The surface this nanobody covers on ferrous iron transport protein A from Flavobacteriales runs from an exposed β-strand edge to a helical patch on one side and a proline-containing loop on the other.

Target sequence: MTTLLDLEIEKKAIILEVLPSPLSAKMAEMGIIEGEELSLTFKAPFGDPIAIEMNGSLLSLRKNEASLVKIQLI

Starting nanobody: EVQLVESGGGLVQPGGSLRLSCAASGRTLYILIMAWFRQAPGQEREFVAGIDWERDTELYADSVRGRFTNSRDNSKNTLYLQMNSLRAEDTAVYYCAALVPIDPDDDDYHIAVAYWGQGTLVTVSS

The predicted pose of the binder on its target:
């Protein structure tokens, strides 16, 4: 299963699914939802935090939240 | 809210140096990560360098590693980018970004969003 944790720097992906969690509603409010395109901007050592660019916005996620975002490389 | 103002851009010859500054104001105690991005005409904005204030770790894009260095002042209100050995391809508008938690009551700061400065132009030309 490919998640946001597997995305390489400067690669783009489309979100296939966001797995349920206590943060699902907040992630959706920030635009982290199925069908949206994103790219990885930087990833800190040890995989956390992860910064993504989508719809003109820059967001960062902790490793646990990033692991909930299933992606397809494009 | 957080406001960011970049300065220190200018015209410099290849091989030269510049130091950029990013002054933060507002609710700066909540800033988790500060980063520099750049955008050349007709190009997408790209990551240059960043610092995670909580973990005290630094990141650099491969294209600038060994040439650019982040630093910050003792007050933690100003981020600097020391740019050495400048090349023509470093010509761009440089932007400062600050990642701030969307929920300040979330002790783990799971999700953060960026505030941006207006940018400062760096031109590397002979």
């Amino acid at each position: 299963m490919t998640t946001l944790l597997d995305l390489e720097i400067e690669k783009k992906a489309i979100i296939l699914e966001v797995l349920p969690s206590p943060l699902s509603a907040k992630m959706a409010e920030m635009g982290i939802i199925e069908g949206e395109e994103l790219s990885l901007t930087f990833k800190a050592p040890f995989g956390d935090p992860i910064a993504i660019e989508m719809n003109g916005s820059l967001l960062s996620l902790r490793k646990n939240e990033a692991s909930l975002v299933k992606i397809q490389l494009i | 809210e957080v406001q960011l103002v970049e300065s220190g851009g200018g015209l410099v010859q290849p091989g030269g140096s510049l130091r950029l500054s990013c002054a933060a104001s507002g609710r700066t105690l909540y800033i988790l990560i500060m980063a520099w991005f750049r955008q050349a005409p007709g190009q997408e904005r790209e990551f240059v360098a960043g610092i995670d204030w909580e973990r005290d770790t630094e990141l650099y894009a491969d294209s600038v590693r060994g040439r650019f260095t982040n630093s910050r002042d003792n007050s933690k209100n100003t981020l600097y980018l020391q740019m050495n050995s400048l090349r023509a391809e470093d010509t761009a508008v440089y932007y400062c970004a600050a990642l701030v938690p969307i929920d300040p009551d979330d002790d783990d700061y799971h999700i953060a969003v960026a505030y941006w400065g207006q940018g400062t132009l760096v031109t590397v030309s002979s």

Numbering is sequential along each chain, with no antibody scheme. All structures and binding effects here are computed judgements of a predicted interface, not measurements. Each round mutates the parent, meaning the best binder so far.

Round 1 tries A114I in CDR3, where alanine pairs backbone to backbone with target L58 and packs against it. The prediction is a large loss in affinity. No reliable pose emerges; a β-branched side chain probably crowds the paired strands.

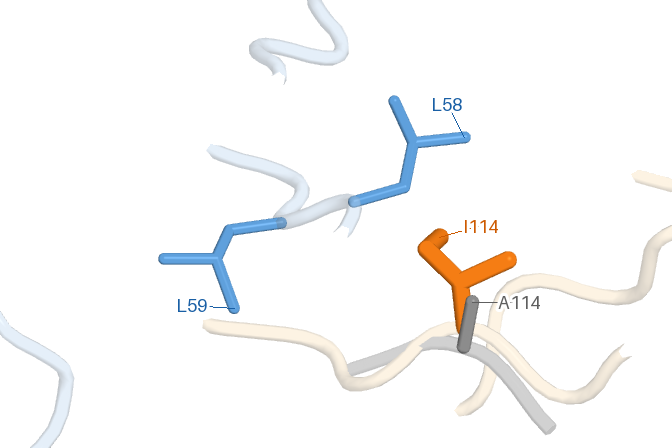
A114I beside target L58 and L59, with the old side chain gray, the new one orange and target residues blue. These views use one predicted model apiece and draw its polar contacts as dashes; the text follows the consensus of the predictions, so the two can differ.

Round 2 combines A114I with R55D and L59Y in CDR2. R55 forms a salt bridge with target D48 near R62, and binder L59 lies on the target's F42–P45 stretch. Interaction is predicted to be strongly disfavoured. The pose is again uncertain, and since A114I suffices for that, we learn little about the others.

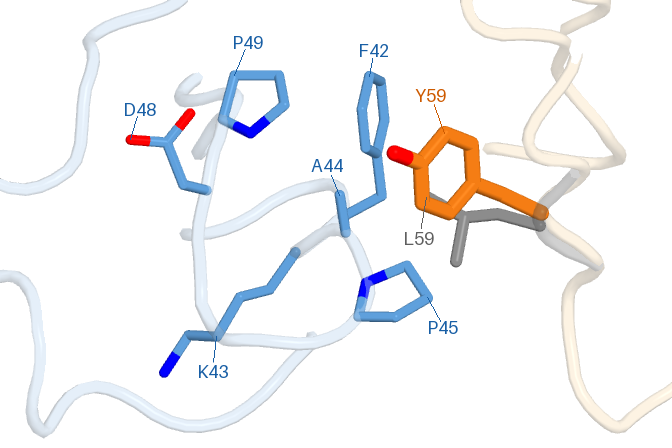
L59Y overlaid on the parent's pose, near target F42, K43, A44 and P45.

Round 3 makes I33T, E54D and R55F. I33 in CDR1 packs against target F42 and P49, while E54 and R55 pair with target R62 and D48. Modelled affinity falls far below the parent's, with no dependable pose. Weakening a hydrophobic contact while disturbing two salt bridges may be too much.

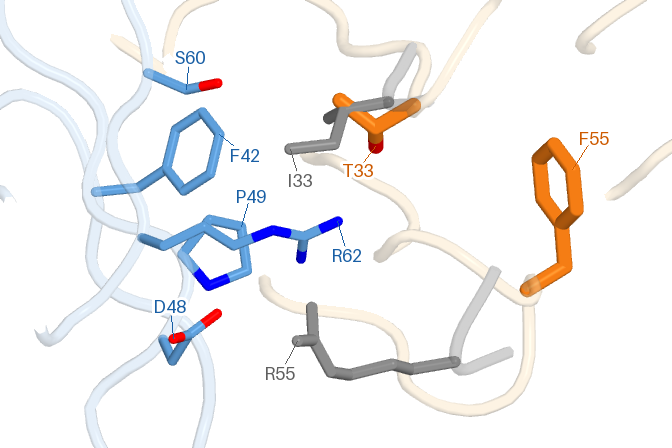
R55F and I33T overlaid on the parent's pose, near target F42, D48, P49 and R62.

Round 4 is D108E, at a CDR3 residue with a backbone hydrogen bond to target R62. Predicted binding is on par with the parent. The bond survives, presumably because it depends little on side-chain length.

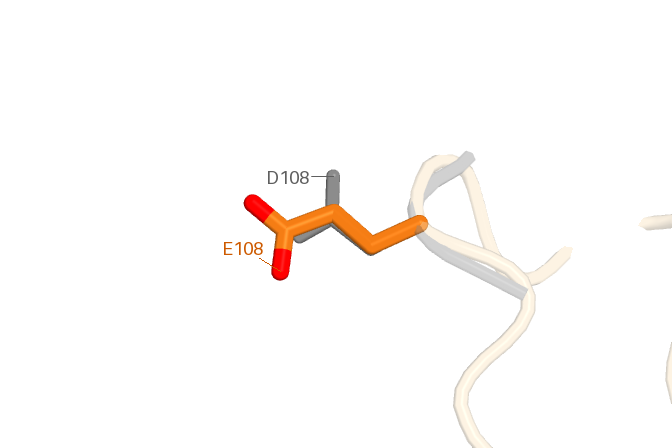
D108E, with no target residue close enough to draw.

Round 5 brings L99F, I102V and D107P, all in CDR3. L99 rests on target L58, L59 and S60, I102 touches target K26 and M30, and D107 has no steady partner. The variant is a stronger predicted binder and becomes the parent. F99 keeps the strand contacts and adds target F42 and A51, V102 keeps only M30, and P107 stays clear. Binder D52 and D106 gain salt bridges to target R62 and K26, though a few other contacts lapse. The ring plausibly fills a hydrophobic hollow, but no mutation is isolated.

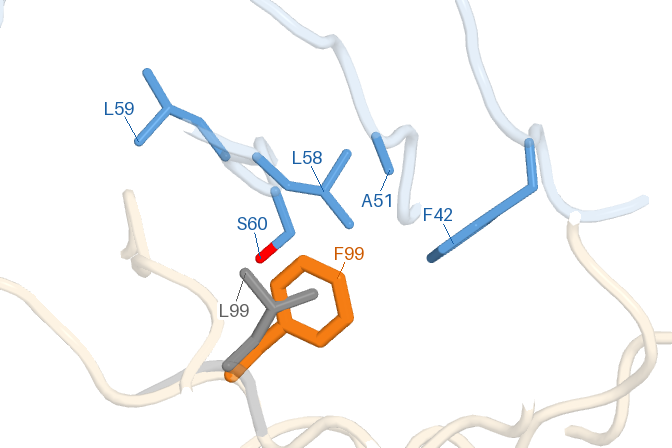
L99F among target F42, A51, L58, L59 and S60.

Round 6 tries L59T, Y109R and H110Y. In this parent, binder L59 touches target F42 and A44, Y109 lies on target L23 and K26 and hydrogen-bonds to the latter's backbone, and H110 contacts target R62 and E65. Affinity is predicted to drop. Y110 packs against the same pair, but T59 only grazes the loop and R109 finds no partner. Lost packing, or a positive charge near target K26, could be responsible.

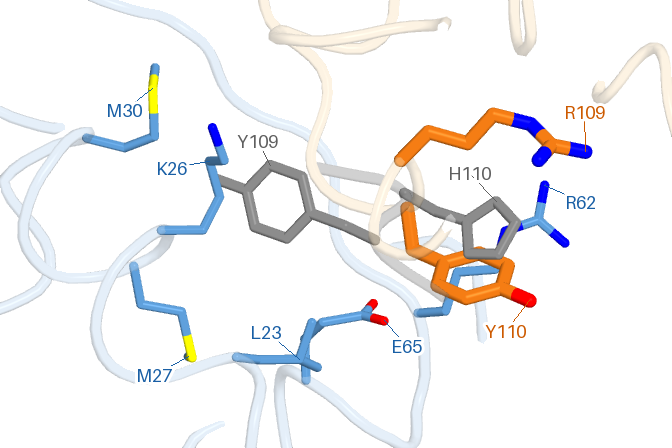
H110Y and Y109R near target L23, K26, R62 and E65.

Round 7 is I111Y. This CDR3 isoleucine packs against target M27, L61 and E65, with a backbone hydrogen bond to E65. The model disfavours the interaction relative to the parent. Tyrosine keeps all of that, adds target K26 and M30, and hydrogen-bonds to the K26 backbone, so the contacts don't explain the loss.

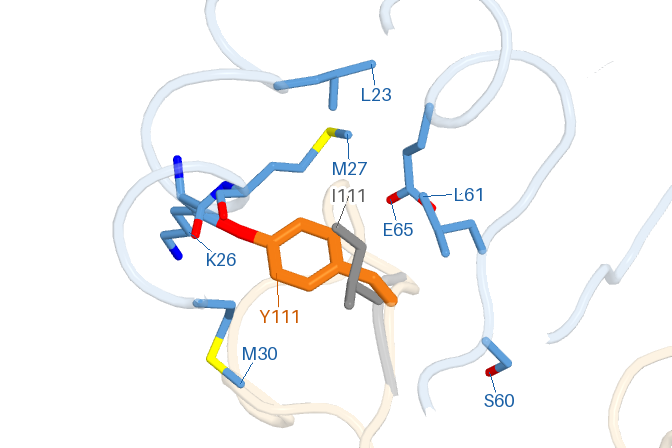
I111Y among target K26, M27, M30, L61 and E65.

Round 8 makes Y30L, R55D and D106N. Y30 in CDR1 has no steady contact, while R55 and D106 form salt bridges with target D48 and K26. Computed affinity roughly matches the parent's. None of the new residues holds a contact, suggesting both bridges are dispensable.

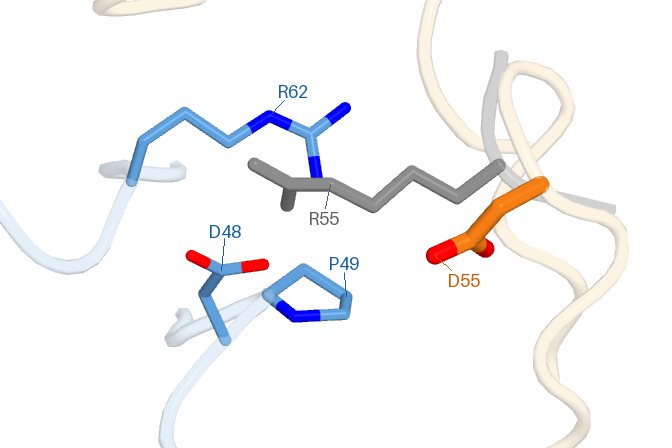
R55D near target D48, P49 and R62.

Round 9 combines R55Y, L59V and F99N. R55 contacts target D48 and R62, binder L59 touches target F42 and A44, and F99 spans target F42, A51 and the strand. Expect much weaker binding. No convincing pose forms; a small polar residue at 99 is my suspect, though the others may contribute.

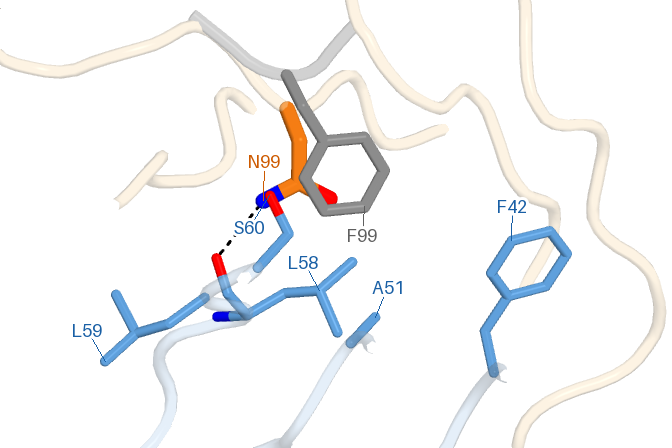
F99N near target F42, A51, L58, L59 and S60.

Round 10 tries F99V, D103G and I111V, altering that same ring, a CDR3 salt bridge to target K26, and the packing on target M27, L61 and E65. This is a far weaker binder in the model, without a trustworthy pose. All three side chains shrink, so lost packing is a plausible cause.

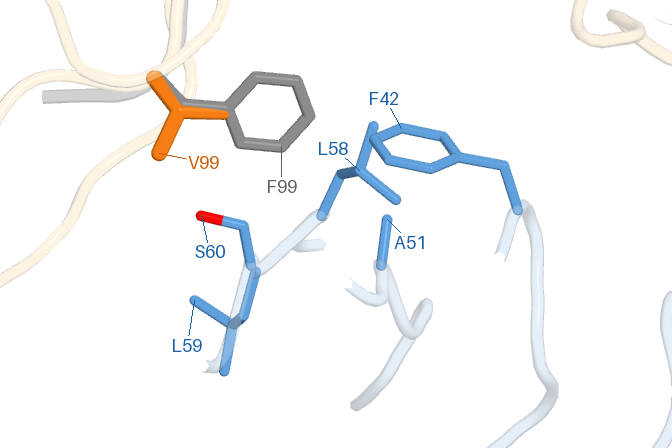
F99V overlaid on the parent's pose, near target F42, A51, L58 and S60.

Round 11 brings L32Q, D52V and D103P. L32 in CDR1 grazes target R62, D52 in CDR2 packs on target P49 and pairs with R62, and D103 pairs with target K26. The calculation shows no real change in affinity. Q32 and P103 just brush the target, V52 still covers P49, and binder E54 and R55 lose their salt bridges too. New packing by binder I33 on target F42 and T57 on target P45 may compensate.

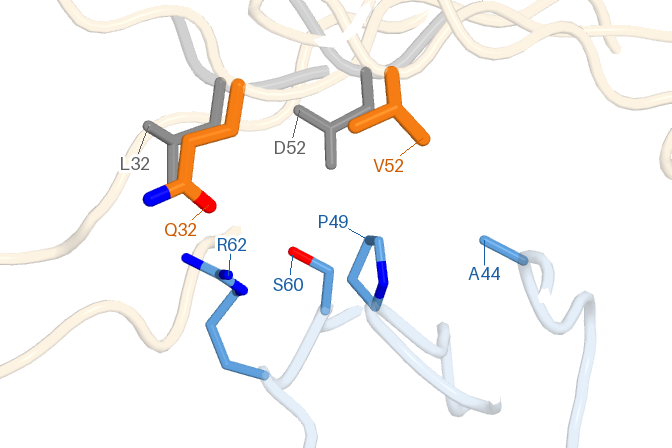
D52V and L32Q near target P49, S60 and R62.

Round 12 makes D52N, V102A and A114T. D52 contacts target P49 and R62, V102 touches target M30, and A114 pairs with target L58. Interaction is expected to be heavily disfavoured. The pose is unresolved, and threonine, β-branched like isoleucine, may again crowd position 114.

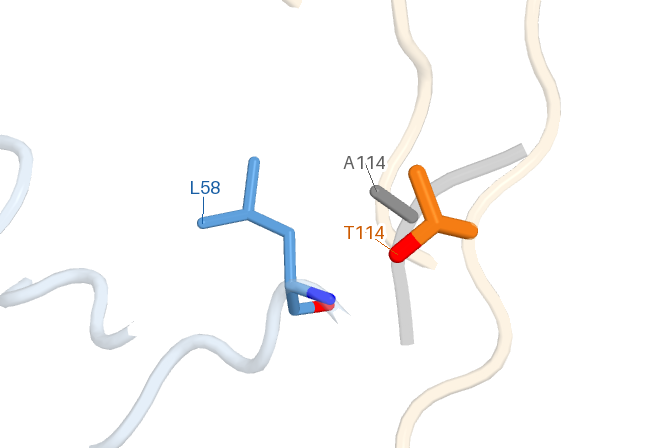
A114T overlaid on the parent's pose, beside target L58.

Round 13 combines R55V, V102W and H110N, whose original residues touch target D48 and R62, M30, and R62 and E65 respectively. Predicted affinity decreases relative to the parent. V55 loses contact, W102 still touches only M30, and N110 keeps the backbone bond to E65 but leaves R62. Reduced packing around R62 might matter, or tryptophan may fit poorly.

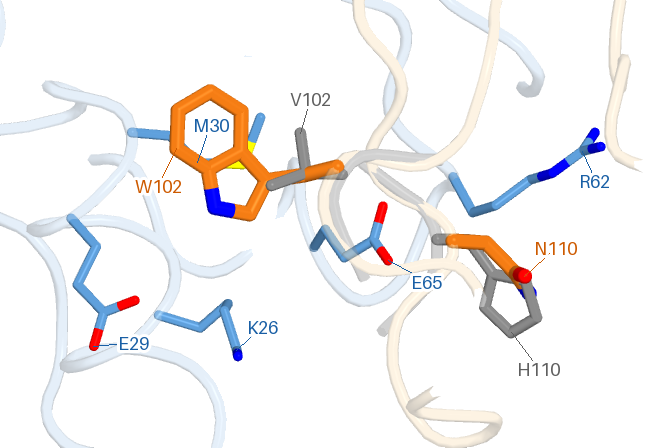
H110N and V102W near target K26, M30, R62 and E65.

Round 14 tries L32I, D106R and A114L. L32 skims target R62, D106 pairs with target K26, and A114 sits against target L58. Binding should be much weaker, by prediction, and no firm pose appears. Arginine could repel K26, but this is also another enlargement at 114.

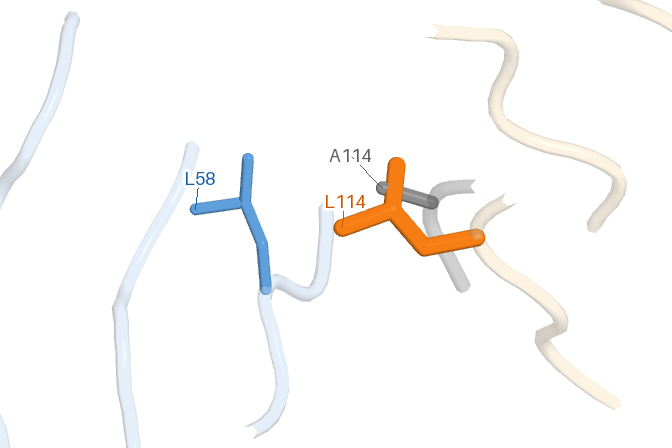
A114L overlaid on the parent's pose, beside target L58.

Round 15 makes L32Q, R55E and Y109M. L32 is near target R62, R55 pairs with target D48, and Y109 covers target L23 and K26. The variant comes out as a roughly equivalent binder in the model. Q32 and E55 make only glancing contacts, while M109 keeps the packing without tyrosine's hydrogen bond, which therefore seems optional.

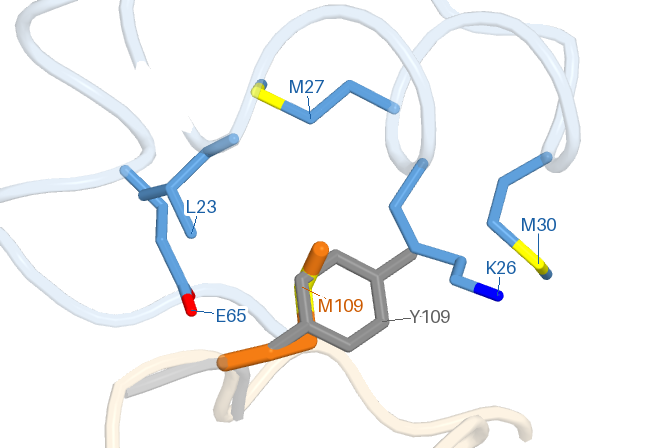
Y109M near target L23, K26, M27 and M30.

Round 16 is H110E, where histidine packs on target R62 and makes a backbone hydrogen bond to target E65. Little change in affinity is predicted. Glutamate keeps the bond and swaps the packing for a salt bridge to R62, apparently an even trade.

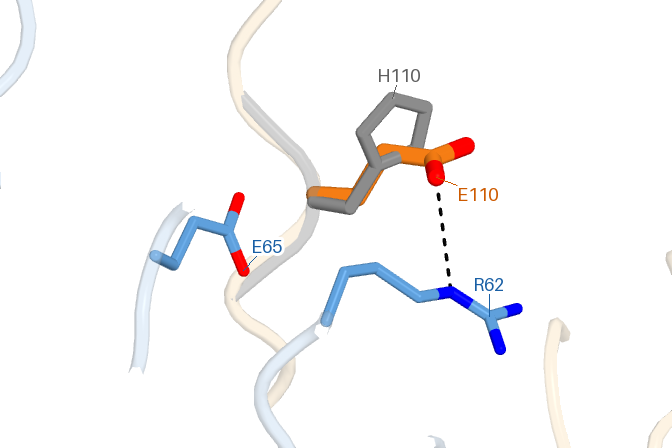
H110E beside target R62 and E65.

Round 17 is Y109V, replacing the ring on target L23 and K26. Interaction is predicted to be favoured, and this becomes the parent. V109 touches only L23, binder V102 and D103 now pack against target K26, and the D106 salt bridge goes. A compact hydrophobic residue may let CDR3 settle differently against the helix.

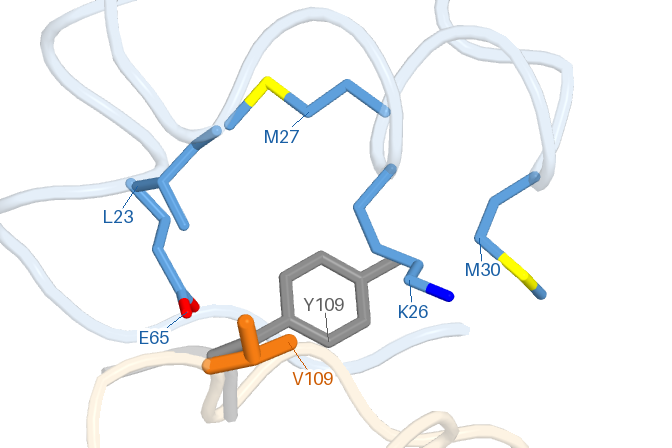
Y109V near target L23, K26, M27 and M30.

Round 18 brings D56G, A112G and V113I. D56 in CDR2 has no steady partner, A112 pairs backbones with target S60, and V113 packs on target L59. Modelled affinity increases over the parent, so all three are kept. G56 stays out of contact, G112 retains the pairing and adds a backbone hydrogen bond to S60, I113 still covers target L59, and binder I33 regains target F42. Glycine may let the strands sit closer, though the credit can't be divided.

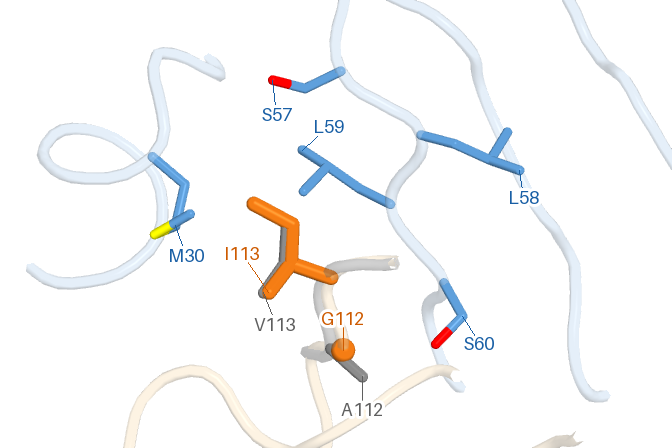
A112G and V113I near target M30, L58, L59 and S60.

That variant is the best overall, carrying D56G, L99F, I102V, D107P, Y109V, A112G and V113I. It has a confidently modelled interface and is predicted to bind far better than the start.

Final sequence: EVQLVESGGGLVQPGGSLRLSCAASGRTLYILIMAWFRQAPGQEREFVAGIDWERGTELYADSVRGRFTNSRDNSKNTLYLQMNSLRAEDTAVYYCAAFVPVDPDDPDVHIGIAYWGQGTLVTVSS

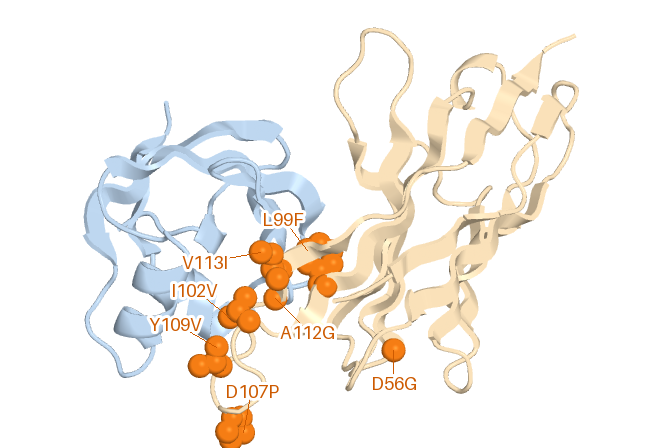
The final complex, with the target pale blue, the binder pale orange and side chains that differ from the start as orange spheres.

For this target, the predictions favour CDR3 pairing with the strand at L58–S60, using glycine at binder 112, an aliphatic residue at 113 and alanine at 114. They also favour hydrophobic cover over target F42 and L58, supplied by binder F99 with I33, L59 and framework residues F37, F47 and W116. Toward the target helices, modest aliphatic side chains do best: valine at binder 102 and 109, isoleucine at 111.

Individual salt bridges to target K26, D48 and R62 look negotiable. Avoid enlarging binder 114 or placing tyrosine at 111, and be wary of shrinking 99, although that was only tried alongside other mutations.